User: The target is an archaeal LEA type 2 family protein, possibly a single domain of it.

Target sequence: MITGFSILNVEGKIDSSDALARQRFPRLNINIDKVSTAGAKLDVEYTFEADYHDGETKDSKRIGHIKLNGVVEVTESKDETTKVLEKWNKDHVLPINLAEEIINGLNFRCSATGTLVAYSLGLIPPLVISTTKIQEGPQNK

Starting minibinder sequence: SEEERERRVRRAFRRYMRDNGEDPDVDEIETFGDFMFITANGDLYVAVEIDDDDDFQFIRVRFN

Every structure and outcome here is a model's prediction, with no binding measurements behind it.

The binder's F35 rests against target E100 and N104. Does F35→V cost us anything in predicted binding?

Advisor: Yes, predicted binding is lost. V35 only grazes N104, and binder F32, F37 and V46 each give up some contact with the same target helix. Valine is probably too short to replace the ring here. The starting design remains the incumbent.

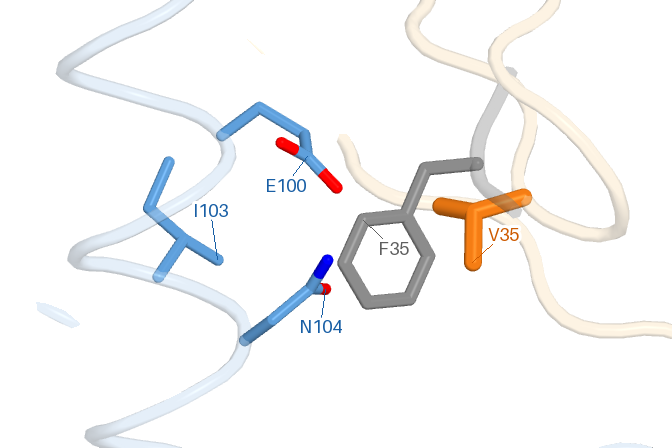
F35→V near target E100, I103 and N104, with the old side chain gray, the new one orange and target residues blue. Dashes in these pictures mark polar contacts in a single prediction; the text follows the consensus of the predictions, so the two can differ.

User: F63, on the binder's last strand, sits among target I32, W88, H92 and L94. Does F63→Y make the modelled association less stable?

Advisor: No, it is predicted to become more stable. Y63 keeps those neighbors and adds target V93. The hydroxyl probably extends the ring's reach while preserving its fit. This variant becomes the incumbent.

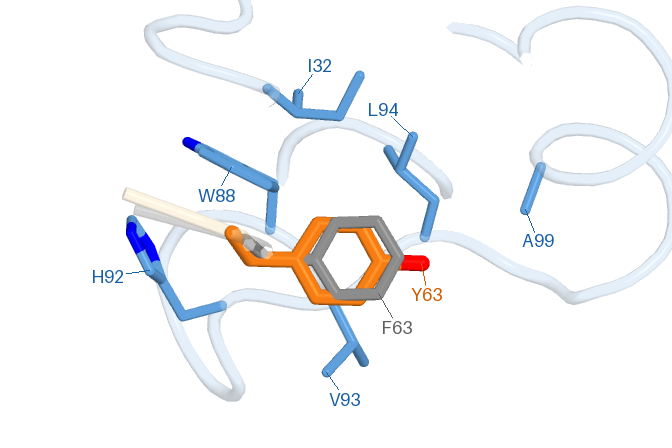
F63→Y among target I32, W88, H92, V93 and L94.

User: Binder F37 lies against target I96 and E100, and E49 brushes target T131. What's F37→I/E49→D likely to do to binding?

Advisor: Likely diminish it. I37 keeps the same partners, and D49 meets target T132 and makes a backbone hydrogen bond to S130. However, binder N20 and R60 lose their hydrogen bonds to target R27 and N29. Neither mutation can be singled out.

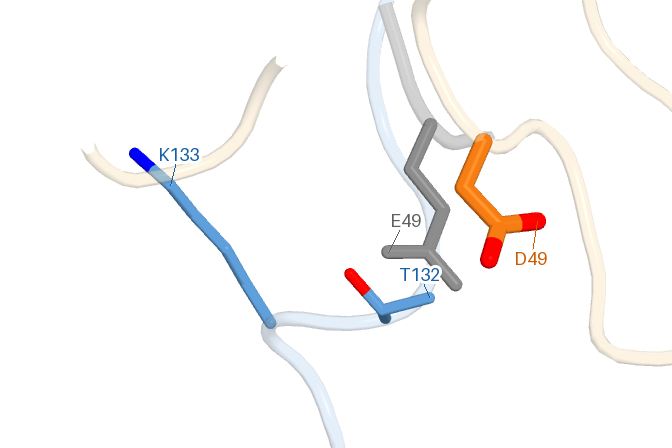
E49→D beside target T132 and K133.

User: Binder R62 pairs through its backbone with target I30 and I32, and Y63 fills the pocket by target W88. Judge the R62→Y/Y63→F variant: does predicted binding drop?

Advisor: Yes, it drops sharply in the model. Y62 keeps the pairing and leans on target N29 and N31, but binder R60 loses N29, and F63 lacks the contact with target H92. Undoing the earlier tyrosine gain probably explains part of the loss.

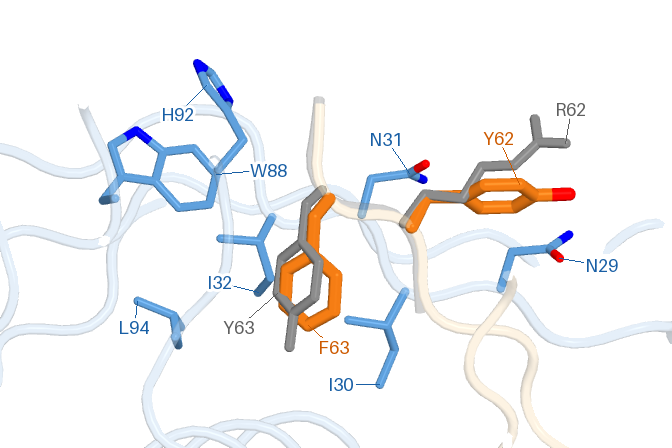
R62→Y/Y63→F near target N29, N31, I32, W88 and H92.

User: Binder R60 pairs with the backbone of target L28 and I30 and hydrogen-bonds to N29. How would binding shift if the binder took on R60→N/Y63→V, also replacing the pocket tyrosine?

Advisor: It would likely weaken greatly. The model cannot place this binder with confidence, so there are no new contacts to read. Valine may leave the pocket underfilled, though the mutation at 60 could also contribute.

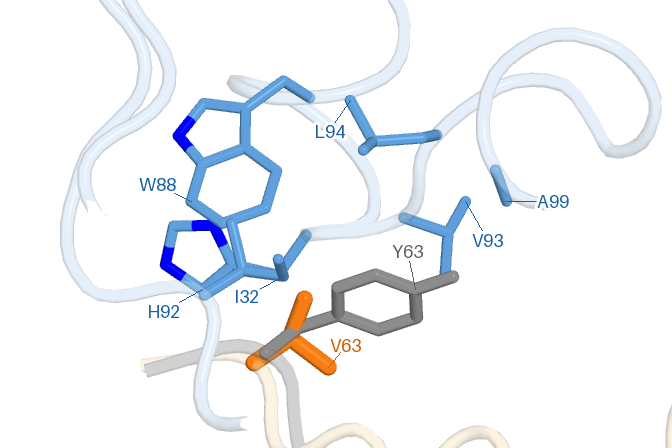
Y63→V with target I32, W88, H92, V93 and L94.

User: Binder I59 nestles against target L28, I30 and N107, next to the strand-pairing R60. Does I59→D/R60→D cost us anything in predicted binding?

Advisor: Yes, a great deal is predicted to be lost, and no reliable binding arrangement emerges. Aspartate at 59 would put a charge against hydrophobic side chains, and aspartates generally favor strands poorly. Either effect could undermine the pairing.

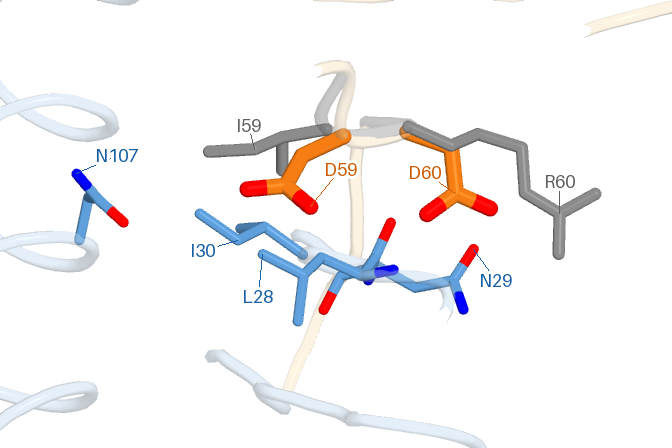
I59→D/R60→D, overlaid on the incumbent's pose, near target L28, N29, I30 and N107.

User: The incumbent still has F35 against target E100 and N104. Does F35→I make the modelled association less stable?

Advisor: Yes, it is predicted to become less stable. Like valine, isoleucine only skims N104. With the surrounding binder residues as they are, a shorter, branched side chain seems unable to cover the helix as the ring does.

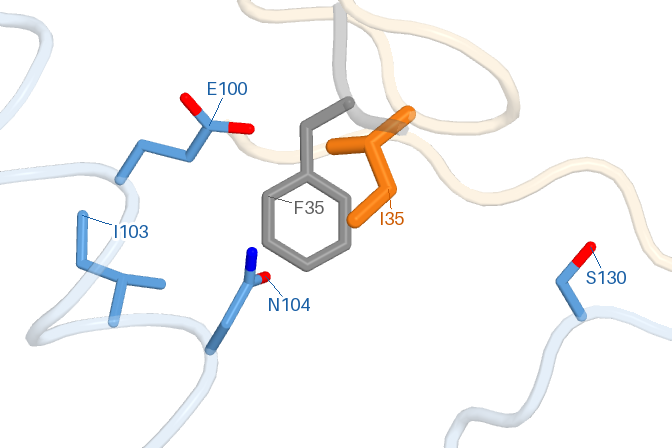
F35→I near target E100, I103, N104 and S130.

User: N20, in the binder's helix, hydrogen-bonds to target R27, while binder R62 contributes backbone pairing. What's N20→D/R62→Q likely to do to binding?

Advisor: Likely diminish it. D20 touches R27 without the hydrogen bond, and Q62 preserves the pairing. Binder R60 loses target N29, and binder E30 comes close to the like-charged target E100. These shifts may matter, but the two mutations cannot be separated.

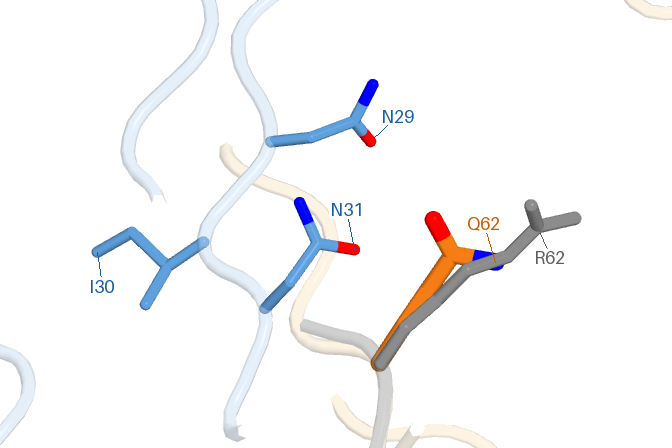
R62→Q beside target N29, I30 and N31.

User: Binder F32 covers target I96, N97 and E100, while binder D53 has no lasting target contact. Judge the F32→W/D53→I variant: does predicted binding drop?

Advisor: Yes, the prediction is that it drops. W32 meets the same residues and I53 stays off the target, so the contacts don't explain the decline.

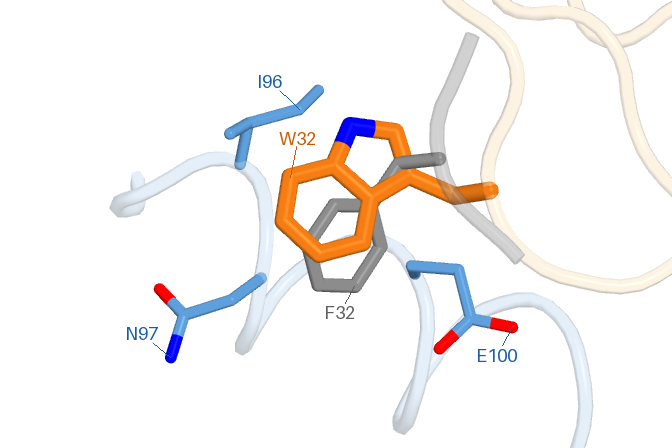
F32→W against target I96, N97 and E100.

User: L44, on the binder's third strand, makes only glancing contact with target I103. How would binding shift if the binder took on L44→P?

Advisor: It would likely weaken severely. P44 has no steady contact with the target, but so little was there to lose that I suspect the fold. Proline lacks a backbone NH and can distort the sheet that presents the binding residues.

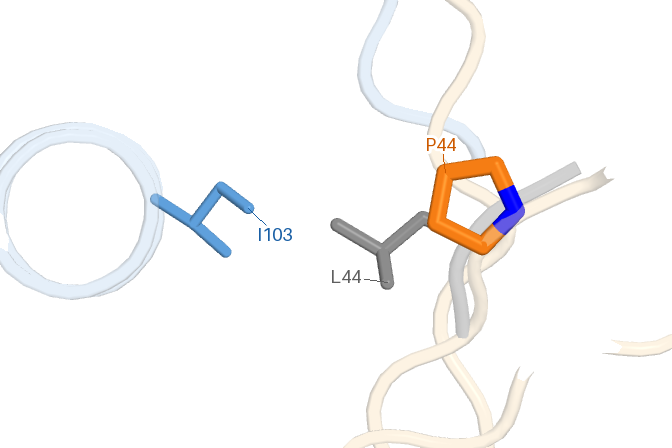
L44→P near target I103.

User: G21, in a binder loop, brushes target K58, and binder F37 touches target I96 and E100. Does G21→P/F37→I cost us anything in predicted binding?

Advisor: Yes, binding is predicted to suffer. I37 keeps its partners, but P21 leaves the target, and binder D19 and N20 lose hydrogen bonds to target K58 and R27. Proline may reshape the loop. Both variants carrying F37→I fare worse, though neither isolates it.

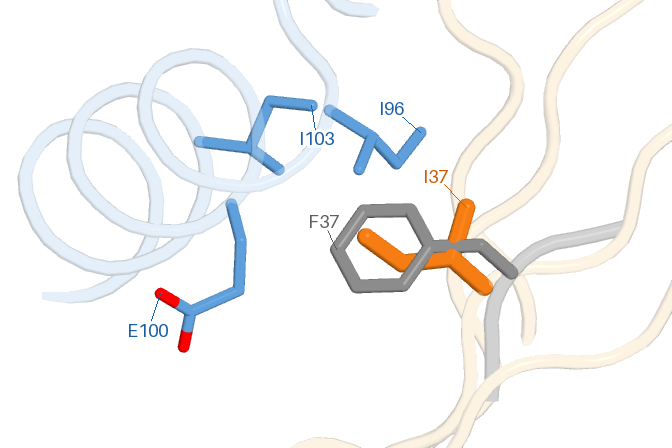
F37→I beside target I96, E100 and I103.

User: Binder Y63 contacts target I32, W88, H92, V93 and L94. Does Y63→L make the modelled association less stable?

Advisor: Yes, it is predicted to become much less stable. L63 retains I32, W88 and H92 but misses V93 and L94. Hydrophobicity alone seems insufficient for a pocket that suits a long, flat ring.

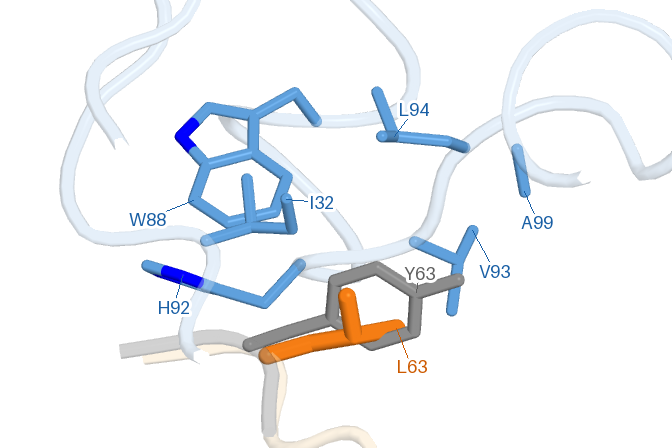
Y63→L among target I32, W88, H92, V93 and L94.

User: The side chain of binder R60 engages target N29, and binder V61 touches target I103. What's R60→A/V61→I likely to do to binding?

Advisor: Likely diminish it. A60 keeps the backbone pairing but loses N29, while I61 still touches I103. The missing side-chain contact or crowding from the larger isoleucine could be responsible.

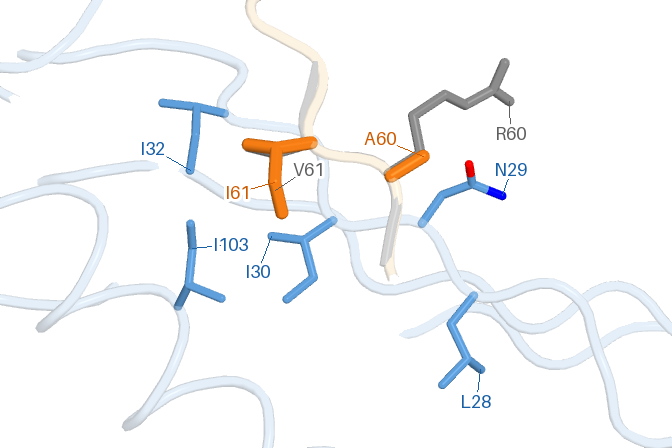
R60→A/V61→I near target L28, N29, I30, I32 and I103.

User: Binder N20 hydrogen-bonds to target R27, and binder D34 grazes target E100. Judge the N20→Y/D34→E variant: does predicted binding drop?

Advisor: No, it climbs in the model, making this the incumbent. Y20 lies against R27, which also gains a hydrogen bond from binder Y16 and a salt bridge with binder E22. That apparently outweighs binder R60 approaching the like-charged R27 and binder D19 losing its bond to target K58. Aromatic rings suit arginine's flat end group, and E34 still only grazes E100, but neither mutation is tested alone.

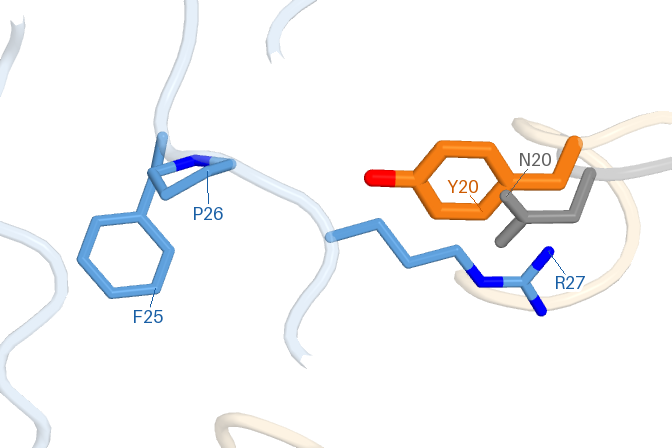
N20→Y beside target F25, P26 and R27.

User: Binder F35 rests on target E100 and N104, and binder V48 on target V128 and S130. How would binding shift if the binder took on F35→I/V48→F?

Advisor: It would probably strengthen, and this becomes the incumbent. F48 reaches target I103, N104 and N107, I35 contacts E100, I103 and N104, and binder I50 picks up V128. F35→I alone fared worse in an earlier background, so the pair may be complementary, with the smaller residue making room for a ring arriving from the neighboring strand.

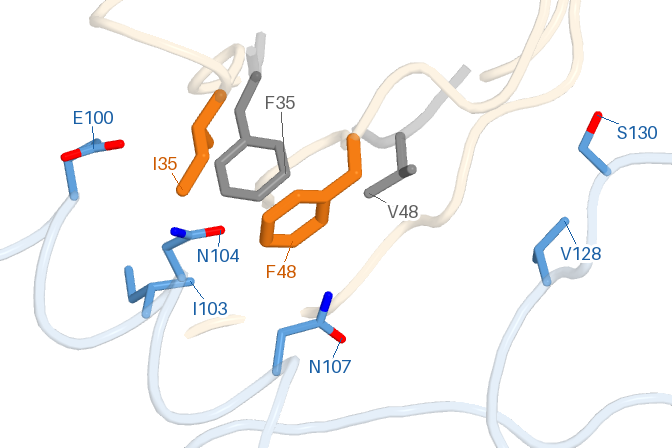
F35→I/V48→F near target E100, I103, N104, N107, V128 and S130.

User: F58, on the binder's last strand, only just reaches target L28. Does F58→Y cost us anything in predicted binding?

Advisor: Yes, the predicted loss is large. Y58 skims L28 as before, so its own contacts offer no explanation. Amid other shifts, binder F32 loses target I96 and binder I35 loses target N104. The hydroxyl may disturb the binder's internal packing.

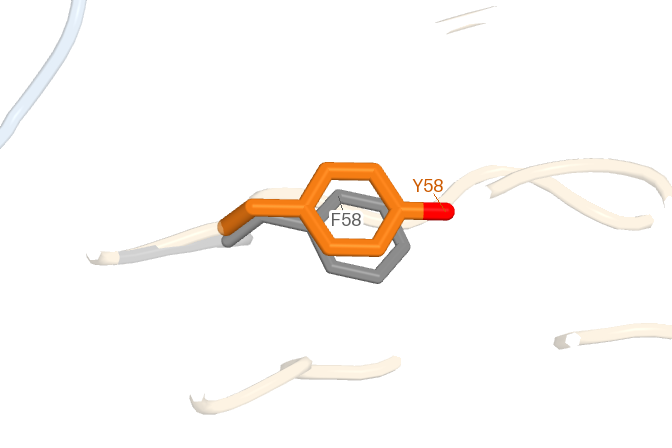
F58→Y, with no target residue close enough to be drawn.

User: Binder R18 has no steady target contact, while the terminal N64 hydrogen-bonds to target D33 and, through its backbone, to I32 and H92. Does R18→L/N64→Q make the modelled association less stable?

Advisor: Yes, it is predicted to become less stable. L18 stays off the target, and Q64 keeps the backbone bonds but trades D33 for target N31. Asparagine's shorter reach may suit D33 better, although R18→L could also contribute.

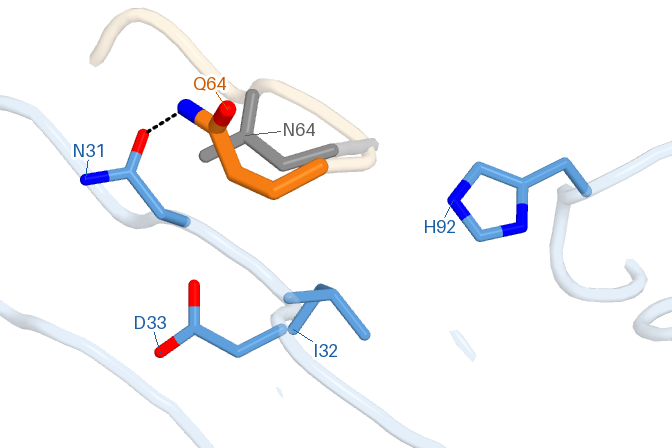
N64→Q near target N31, I32, D33 and H92.

User: Binder R62 meets target I30 and I32 through backbone hydrogen bonds. What's R62→E likely to do to binding?

Advisor: Likely diminish it greatly. E62 keeps those bonds, while binder F48, I50 and Q57 lose target N104, V128 and L28, respectively, and some other contacts form. The local contacts don't explain so large an effect. Reversing the charge might unsettle the already acidic binder.

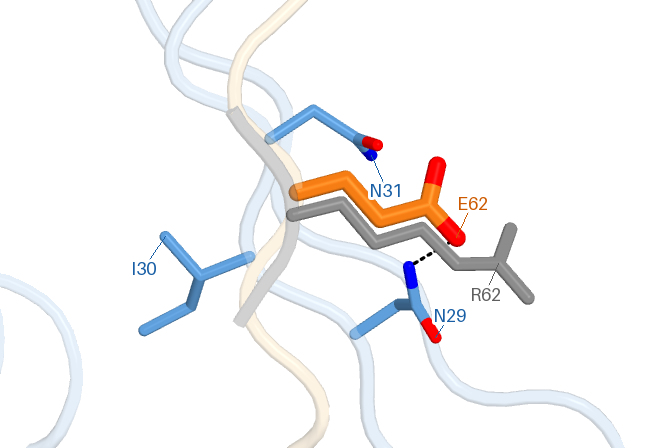
R62→E beside target N29, I30 and N31.

User: Binder Q57 touches target L28 and V128 and hydrogen-bonds to N107 and the V128 backbone. Judge the Q57→L variant: does predicted binding drop?

Advisor: No, it holds about steady in the model. L57 gives up the hydrogen bonds and settles against target F25 and L28, so hydrophobic contact plausibly compensates. The incumbent keeps Q57.

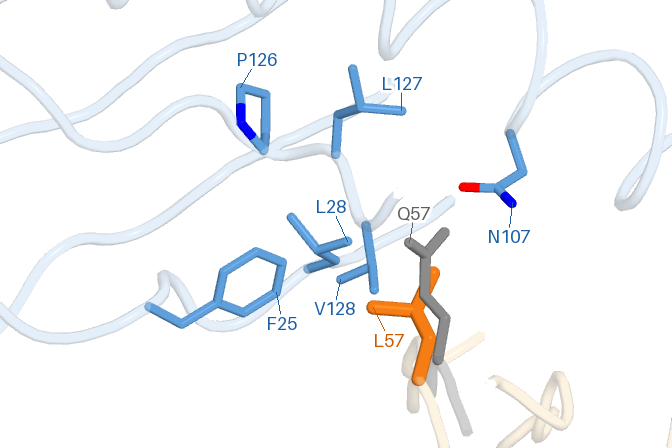
Q57→L among target F25, L28, N107 and V128.

User: Which design comes out best, and what does this target want from a binder?

Advisor: The best carries N20→Y/D34→E/F35→I/V48→F/F63→Y. It is predicted to bind far better than the starting design, with a confidently modelled interface.

Final sequence: SEEERERRVRRAFRRYMRDYGEDPDVDEIETFGEIMFITANGDLYVAFEIDDDDDFQFIRVRYN

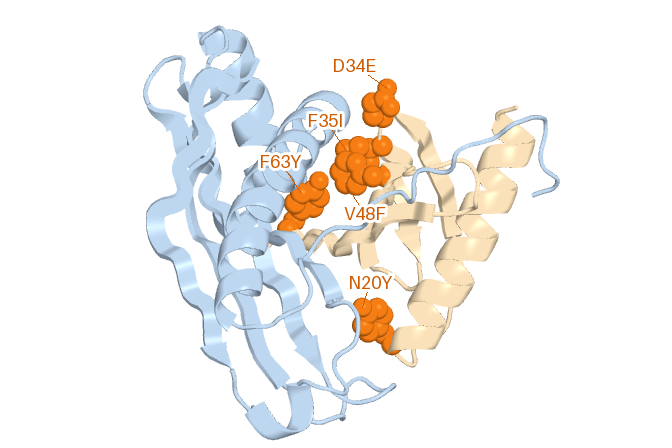
The final complex, with the target pale blue, the binder pale orange and side chains that differ from the start as orange spheres.

The predictions favor a binder strand that pairs with target L28, I30 and I32 through the backbones of positions 60, 62 and 64. Along it, they favor hydrophobic I59 and V61, and tyrosine at 63 for the pocket around target W88. R60, R62 and N64 are worth keeping, though only R62 is probed alone, and position 57 accepts glutamine or leucine.

The target helix from I96 to N107 is best covered by the binder's hydrophobic F32, I35, F37, V46 and F48, with isoleucine at 35 favored only alongside the ring at 48. Target R27 appears to suit the aromatic and acidic surroundings supplied by binder Y16, Y20 and E22.

The predictions argue against leucine at 63, glutamate at 62, paired aspartates at 59 and 60, and shrinking 35 on its own. They also disfavor proline at 44 and tyrosine at 58, positions that hardly meet the target but may hold the binder in shape.